A lysine stands among leucine, isoleucine and tyrosine side chains on a helix of the target, a bacterial RTX toxin-activating lysine-acyltransferase. An 89-residue minibinder covers this helix and the neighbouring strands and loops. All structures and binding effects here are computed, so experiments might show something different.

Target sequence: MKGNSVSLYNSQITGQPYRPLSKAEVTHELGQFVETMSKSKSRQTINLASFIHWVKPAVLHRQYRFLKLSSDIEYTGYVLWGWVDDSTLLSFMTEPRFSLKPMHWNEGRNLIVVDWYAQKNNLSQIKAIYKHFTSSTNLSFKDVNICIRDSQGNVVRTNKRGLYGC

Starting binder: MSKSFLDLEVEEFDDEDGNHHIVFTFKMPDGTTKVVDVAIPPDAEESDELYGRIPDFYINGEEVTMGEFFEFLDENGILDEVFDYADSR

Co-folded model of the target and the binder:
């Protein structure tokens, strides 16, 4: 039982069977992303067009979740992921300022966490994200690929040993 | 539901670099001891960027990756115990 822990929440579209998205549904989700991002001291200065370009593929593929504490009314974070081929995974783990192209978001069997933002408490978010993937797929914890990057986009840390960049 | 461990001791301290350690010492049913450590950086509460707040993780004194840490905790049935404690602090 979880009284006040971080959870990942279905949106009105991710909780539904797959179907083509209307423009209104996409716009609604992009608005929720913007509202969530606007609360961040570190992210509120990001160019809006660039931010929308960054998250929109995740919305179109339904490869995102919003985060909040169960007691909160509004979202305080989000996670975006891609299913990529081996070549893209290698680039994700090694290249500075990695950017996932729209056509590559669902092209392979490797799960990468493209972006991960939360307003507070890293441990609860980390647990919630890993549990989401391991409970909804057959992946192990070590198969959830995460890269930690500095402000210049360089890979600083990964969740795997012996890959490039650390 | 029965516990996956016989006994647990928790120790918290700050190291020389200001990292806050939460060290869990589990006594397991097979007689072994599992020591796991979550070292939280000193500026974690001041940053809202998740990546800048990721702890260092140790199993029996050796640093491991985040994925290895979670897998070890889950395999030993101690994942929720560690993270529920850490979240309560």
């Amino acid at each position: 039982m979880k009284g006040n822990s971080v959870s990942l929440y279905n949106s009105q579209i991710t909780g539904q069977p797959y179907r083509p998205l209307s423009k209104a549904e996409v716009t609604h989700e992009l608005g929720q992303f913007v509202e969530t991002m606007s609360k961040s001291k570190s992210r509120q200065t990001i160019n809006l067009a660039s931010f929308i370009h960054w998250v929109k593929p995740a919305v179109l593929h339904r490869q995102y979740r919003f985060l909040k504490l169960s007691s909160d009314i509004e979202y305080t974070g989000y996670v975006l992921w891609g299913w990529v081929d081996d070549s893209t995974l290698l680039s994700f783990m090694t290249e500075p300022r990695f950017s996932l192209k729209p056509m590559h978001w669902n092209e392979g069997r490797n799960l990468i966490v493209v972006d991960w933002y939360a307003q507070k408490n890293n441990l609860s978010q980390i647990k919630a994200i890993y549990k989401h993937f391991t409970s909804s797929t057959n992946l192990s914890f070590k198969d959830v690929n995460i890269c930690i990057r500095d402000s210049q986009g360089n890979v600083v840390r990964t969740n795997k040993r012996g890959l490039y960049g650390c | 539901m029965s516990k996956s461990f016989l006994d647990l001791e928790v120790e918290e301290f700050d190291d020389e670099d200001g990292n806050h350690h939460i060290v869990f010492t589990f006594k397991m049913p097979d007689g072994t001891t599992k020591v796991v450590d979550v070292a939280i950086p000193p500026d974690a509460e001041e940053s809202d960027e998740l990546y800048g707040r990721i702890p260092d993780f140790y199993i029996n004194g050796e640093e491991v990756t985040m994925g290895e840490f979670f897998e070890f905790l889950d395999e030993n049935g101690i994942l929720d115990e560690v993270f529920d404690y850490a979240d309560s602090r």

Each trial makes a substitution in the current lead, the best binder so far, and is compared with it.

## Trial 1: P42A

Would P42A hurt the binder's grip on the target? No, it is predicted to improve it, and the variant becomes the current lead. Neither proline nor alanine at this loop position keeps a steady hold on the target. Elsewhere, binder Met66 shifts from target Tyr130 to Trp116, and binder Asp74 leaves target Phe141 to hydrogen-bond with Tyr130. A more flexible loop may let the binder settle differently, but no direct contact explains the gain.

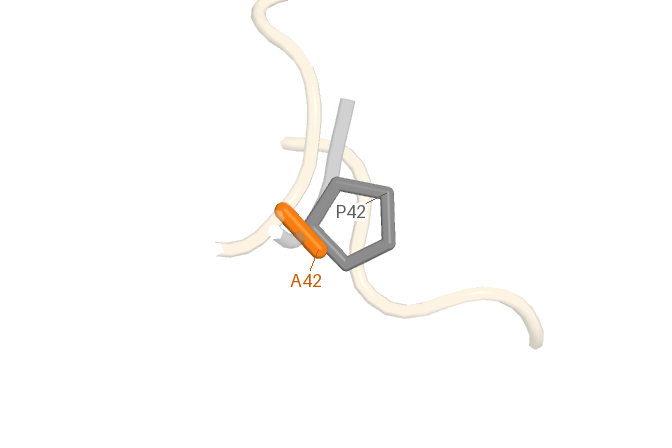
P42A, with the old side chain gray and the new one orange; target residues, blue in close-ups, are too distant to appear. In every panel, a dashed line is a polar contact in that particular model; only those that persist from model to model count as bonds in the text.

## Trial 2: G67A

Is G67A affinity-enhancing, affinity-reducing or affinity-neutral? Neutral in the model, so the current lead stands. In the binder's first helix, the added methyl group rests against target Phe141 and Lys142, and the backbone-to-backbone hydrogen bond with target Asn159 survives. Another bond to Asn159 goes, however, and binder Met66 loses target Trp116 and Ile146. Gains and losses may cancel.

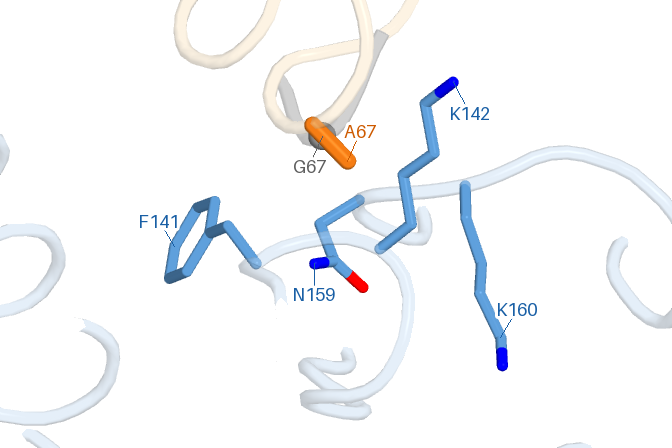
G67A with target Phe141, Lys142, Asn159 and Lys160.

## Trial 3: L79Y

Should L79Y go into an affinity-maturation round? No; it is predicted to undermine binding. Leucine in the binder's second helix lies against target Tyr130, whereas tyrosine meets Lys127 and Phe141. Binder Phe70 loses contact with target Lys127, and binder Asp74 loses its hydrogen bond to target Tyr130. The larger ring may crowd its neighbours, outweighing a new salt bridge from binder Asp87 to target Lys127.

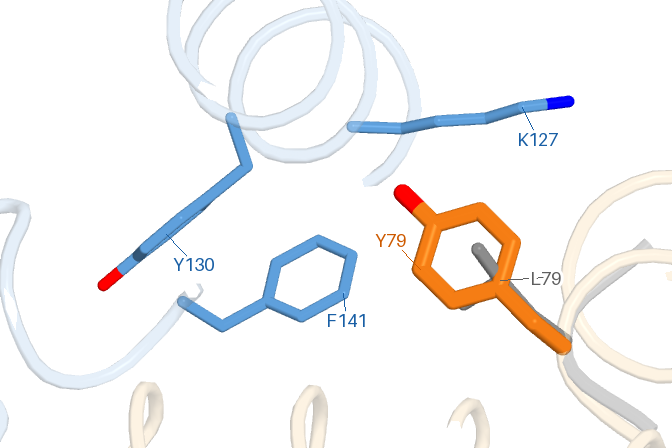
L79Y with target Lys127, Tyr130 and Phe141.

## Trial 4: V38Q

Is binding enhanced by V38Q? No, predicted binding is diminished, and valine stays. Both side chains reach target Leu123 from the binder's third strand, but a polar amide is probably a poorer partner for leucine. The hydrogen bond between binder Asp74 and target Tyr130 also disappears.

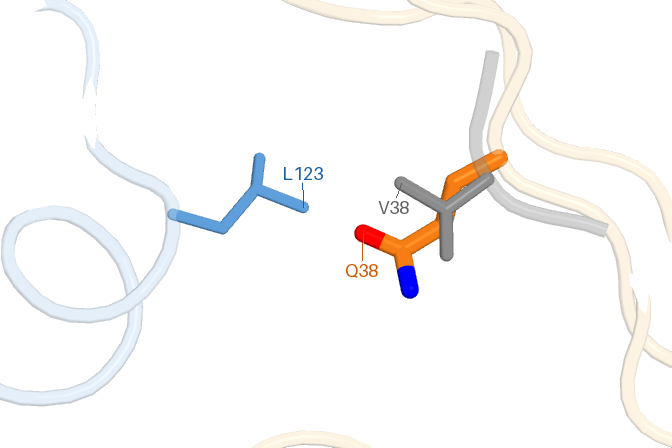
V38Q beside target Leu123.

## Trial 5: D84Y

In which direction does D84Y move binding? Neither way appreciably, by prediction, so it is not kept. Aspartate in the binder's second helix forms a salt bridge with target Lys127, while tyrosine only grazes target Met1. The contacts do not explain why giving up the charge pair costs so little.

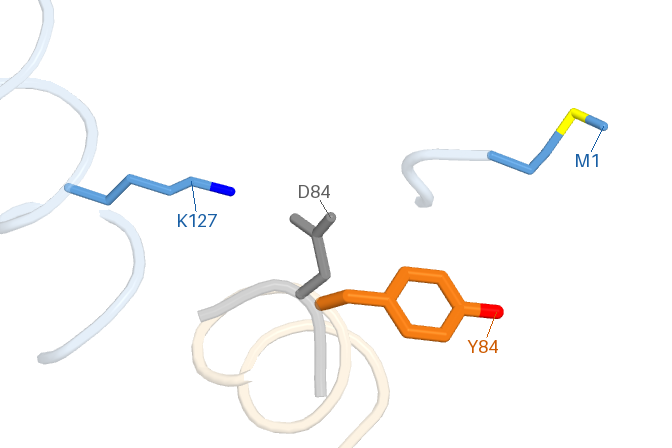
D84Y with target Met1 and Lys127.

## Trial 6: D74E

Does D74E reduce the binder's affinity? No, computed affinity stays about the same, and the current lead is retained. Glutamate in the first helix preserves the hydrogen bond to target Tyr130, though it no longer nestles against that residue. Either acid seems able to serve as the tyrosine's partner.

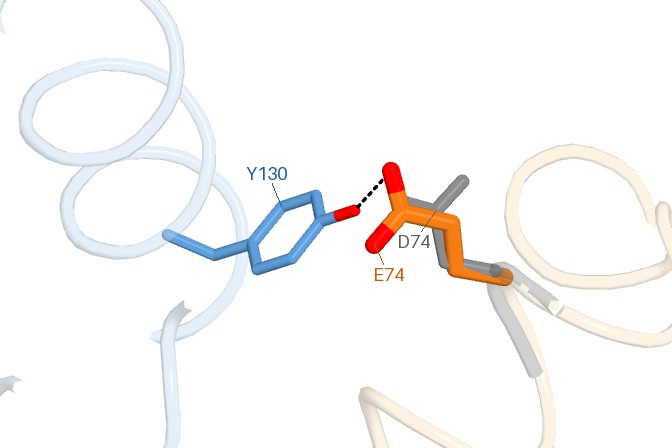
D74E beside target Tyr130.

## Trial 7: D87H

Would D87H loosen the binder's grip? No, binding is expected to hold steady, and aspartate stays. This second-helix residue trades its contact with target Ser124, including a hydrogen bond to the backbone, for packing against target Leu123. The ring's new contact may make up for the lost polar one.

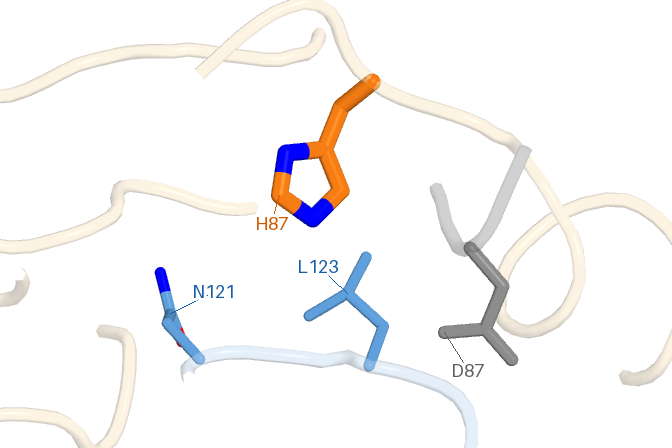
D87H with target Asn121 and Leu123, the old binder laid onto the new pose.

## Trial 8: F70L

How should F70L be categorised for its effect on affinity? As strongly enhancing in the model, and it joins P42A in the current lead. From the first helix, phenylalanine touches target Ile126, Lys127, Tyr130 and Phe141. Leucine lets go of the lysine but keeps the hydrophobic partners.

Nearby, binder Phe83 now reaches target Ile126, and binder Glu71 hydrogen-bonds to the backbone of target Phe141. Further off, binder Asp48 gains a hydrogen bond to target Tyr117, although binder Val38 parts from target Leu123. The smaller side chain plausibly fits the patch better and lets its neighbours close in.

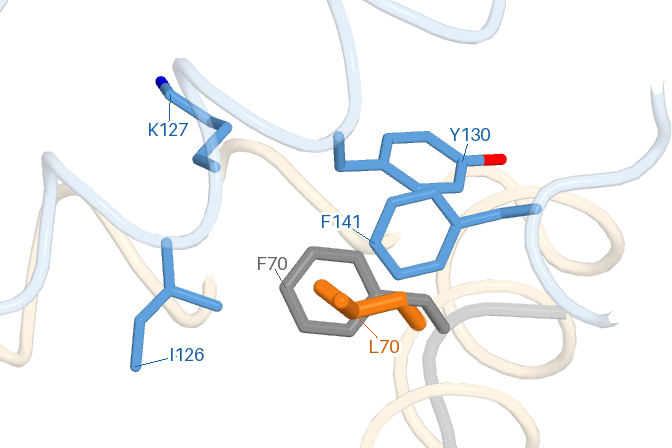
F70L with target Ile126, Lys127, Tyr130 and Phe141.

## Trial 9: L70R

Does L70R belong in an affinity-maturation round? No; it is predicted to undermine binding severely, so leucine stays. Leucine sits against target Ile126, Tyr130 and Phe141, but the arginine variant cannot be placed reliably on the target, leaving its contacts unknown. A likely cause is the cost of burying a long, charged side chain in a patch that accepts phenylalanine and prefers leucine.

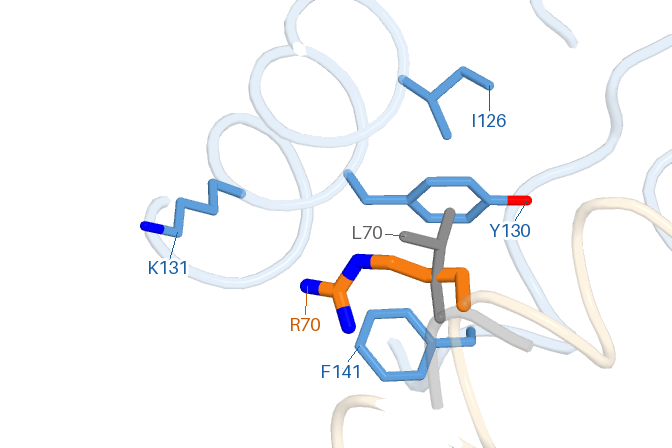
L70R with target Ile126, Tyr130, Lys131 and Phe141.

## Trial 10: Y51S

Does Y51S enhance binding to the target? No, modelled binding is diminished, and the substitution is dropped. This binder loop tyrosine spreads across target Ile148, Arg149, Asp150 and Val156. Serine loses Val156 and merely brushes the others, which suggests that this surface needs a larger side chain to cover it.

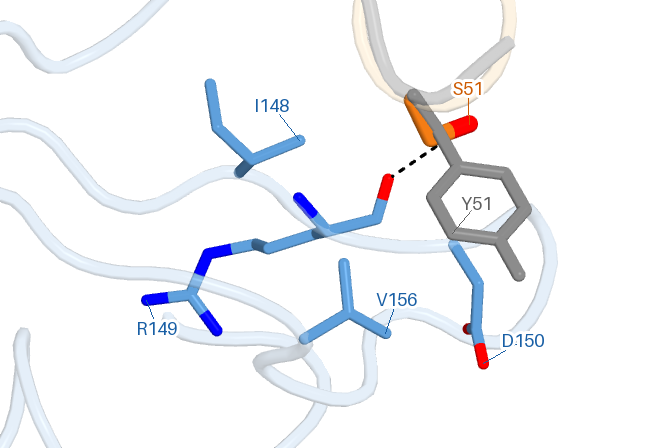
Y51S with target Ile148, Arg149, Asp150 and Val156.

## Trial 11: D80N

Which way does binding move with D80N? Sharply downward, by prediction, so aspartate remains. From the second helix it forms salt bridges with target Lys127 and Lys131, whereas asparagine keeps only a hydrogen bond to Lys127. The side chains are nearly the same size, so the missing negative charge is the likely cause.

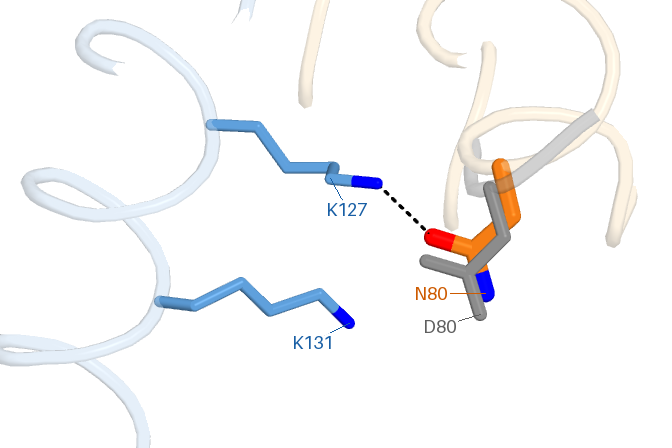
D80N with target Lys127 and Lys131.

## Trial 12: D48E

Does D48E lower affinity for the target? No, it leaves predicted affinity much as it is, and is not carried forward. Both acids reach from a binder loop to hydrogen-bond with target Ser40, Ser42 and the backbone of Lys41. Glutamate gives up target Tyr117 and Gln119 but engages the serine-bearing loop more fully, apparently an even trade.

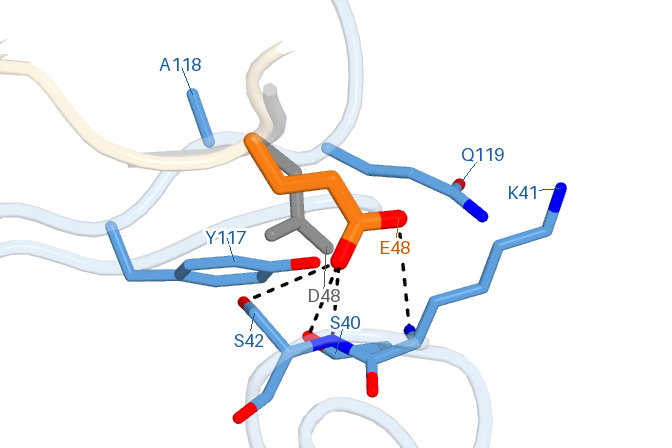
D48E with target Ser40, Lys41, Ser42, Tyr117, Ala118 and Gln119.

## Trial 13: E45N

Would E45N weaken the binder's hold? No, modelled binding holds steady, and the current lead is unchanged. Either side chain at this loop position only skims target Asn121, so the charge probably contributes little here.

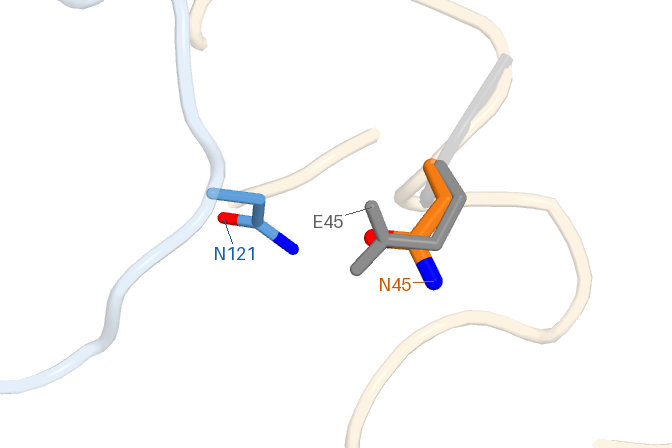
E45N near target Asn121.

## Trial 14: D84N

Is D84N enhancing, reducing or neutral for affinity? Strongly reducing, as computed, so it is set aside. Asparagine in the second helix makes only glancing contact with target Lys127, where aspartate forms a salt bridge. Yet D84Y gives up that bridge without apparent penalty, so charge alone is an incomplete explanation.

Here binder Ile40 also loses target Leu123, binder Leu70 loses target Ile126, and binder Gly67 loses a hydrogen bond to target Asn159. This wider loosening may be responsible, or the bridge may matter more once F70L is present.

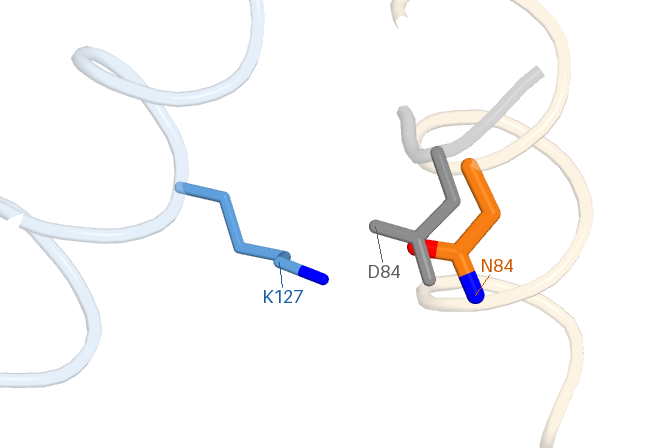
D84N beside target Lys127.

## Trial 15: T65S

Should T65S enter an affinity-maturation round? It is optional; predicted binding seems unaffected, and threonine stays. Serine in this binder loop keeps the hydrogen bond to the backbone of target Asn159 and still touches Lys160, but sheds the packing against Asn159. The shared hydroxyl may matter more than threonine's methyl group.

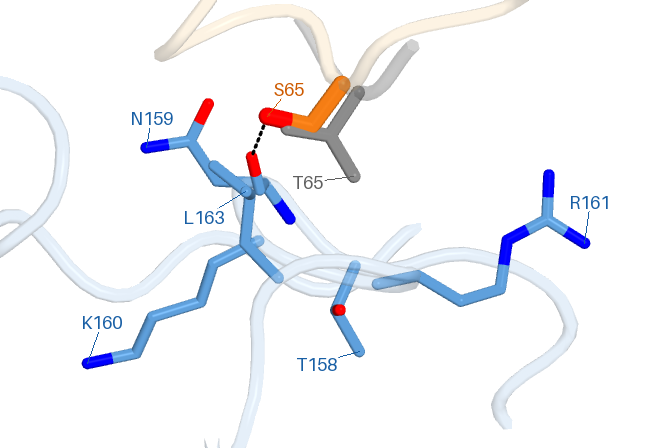
T65S with target Thr158, Asn159, Lys160, Arg161 and Leu163.

## What the target wants

Which design comes out best? The one carrying P42A/F70L, which has a confidently modelled interface and is predicted to bind far better than the starting binder.

Final binder: MSKSFLDLEVEEFDDEDGNHHIVFTFKMPDGTTKVVDVAIPADAEESDELYGRIPDFYINGEEVTMGEFLEFLDENGILDEVFDYADSR

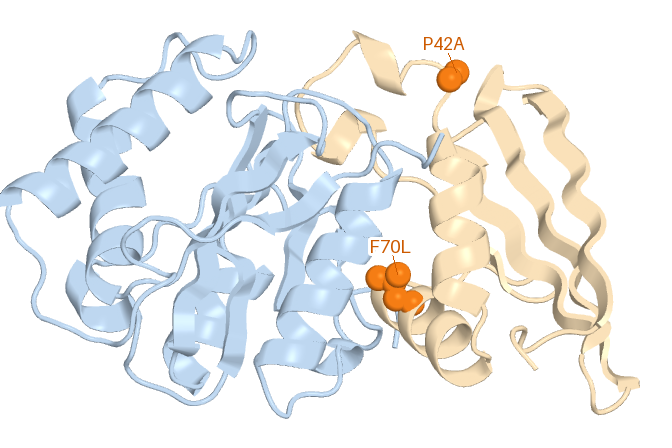
The final complex, with the target pale blue, the binder pale orange and the side chains of P42A/F70L as orange spheres.

What do the predictions favor? At the centre, they favor hydrophobic side chains of the right size. Binder Leu70 suits target Ile126, Tyr130 and Phe141 better than phenylalanine does, with binder Met66, Leu79 and Phe83 packed nearby. Binder Tyr51 supplies a broad ring over target Ile148 and Val156, and away from the interface alanine is preferred to proline at binder position 42.

Around this core, they favor acids facing the target's basic residues, especially binder Asp80 opposite Lys127 and Lys131 and, in the final design, binder Asp84 opposite Lys127. Either acid serves at binder positions 48 and 74, and either serine or threonine at 65.

The predictions argue against arginine at binder position 70, asparagine at 80 or 84 and serine at 51. Tyrosine at 79 and glutamine at 38, both tried before F70L, are also disfavored.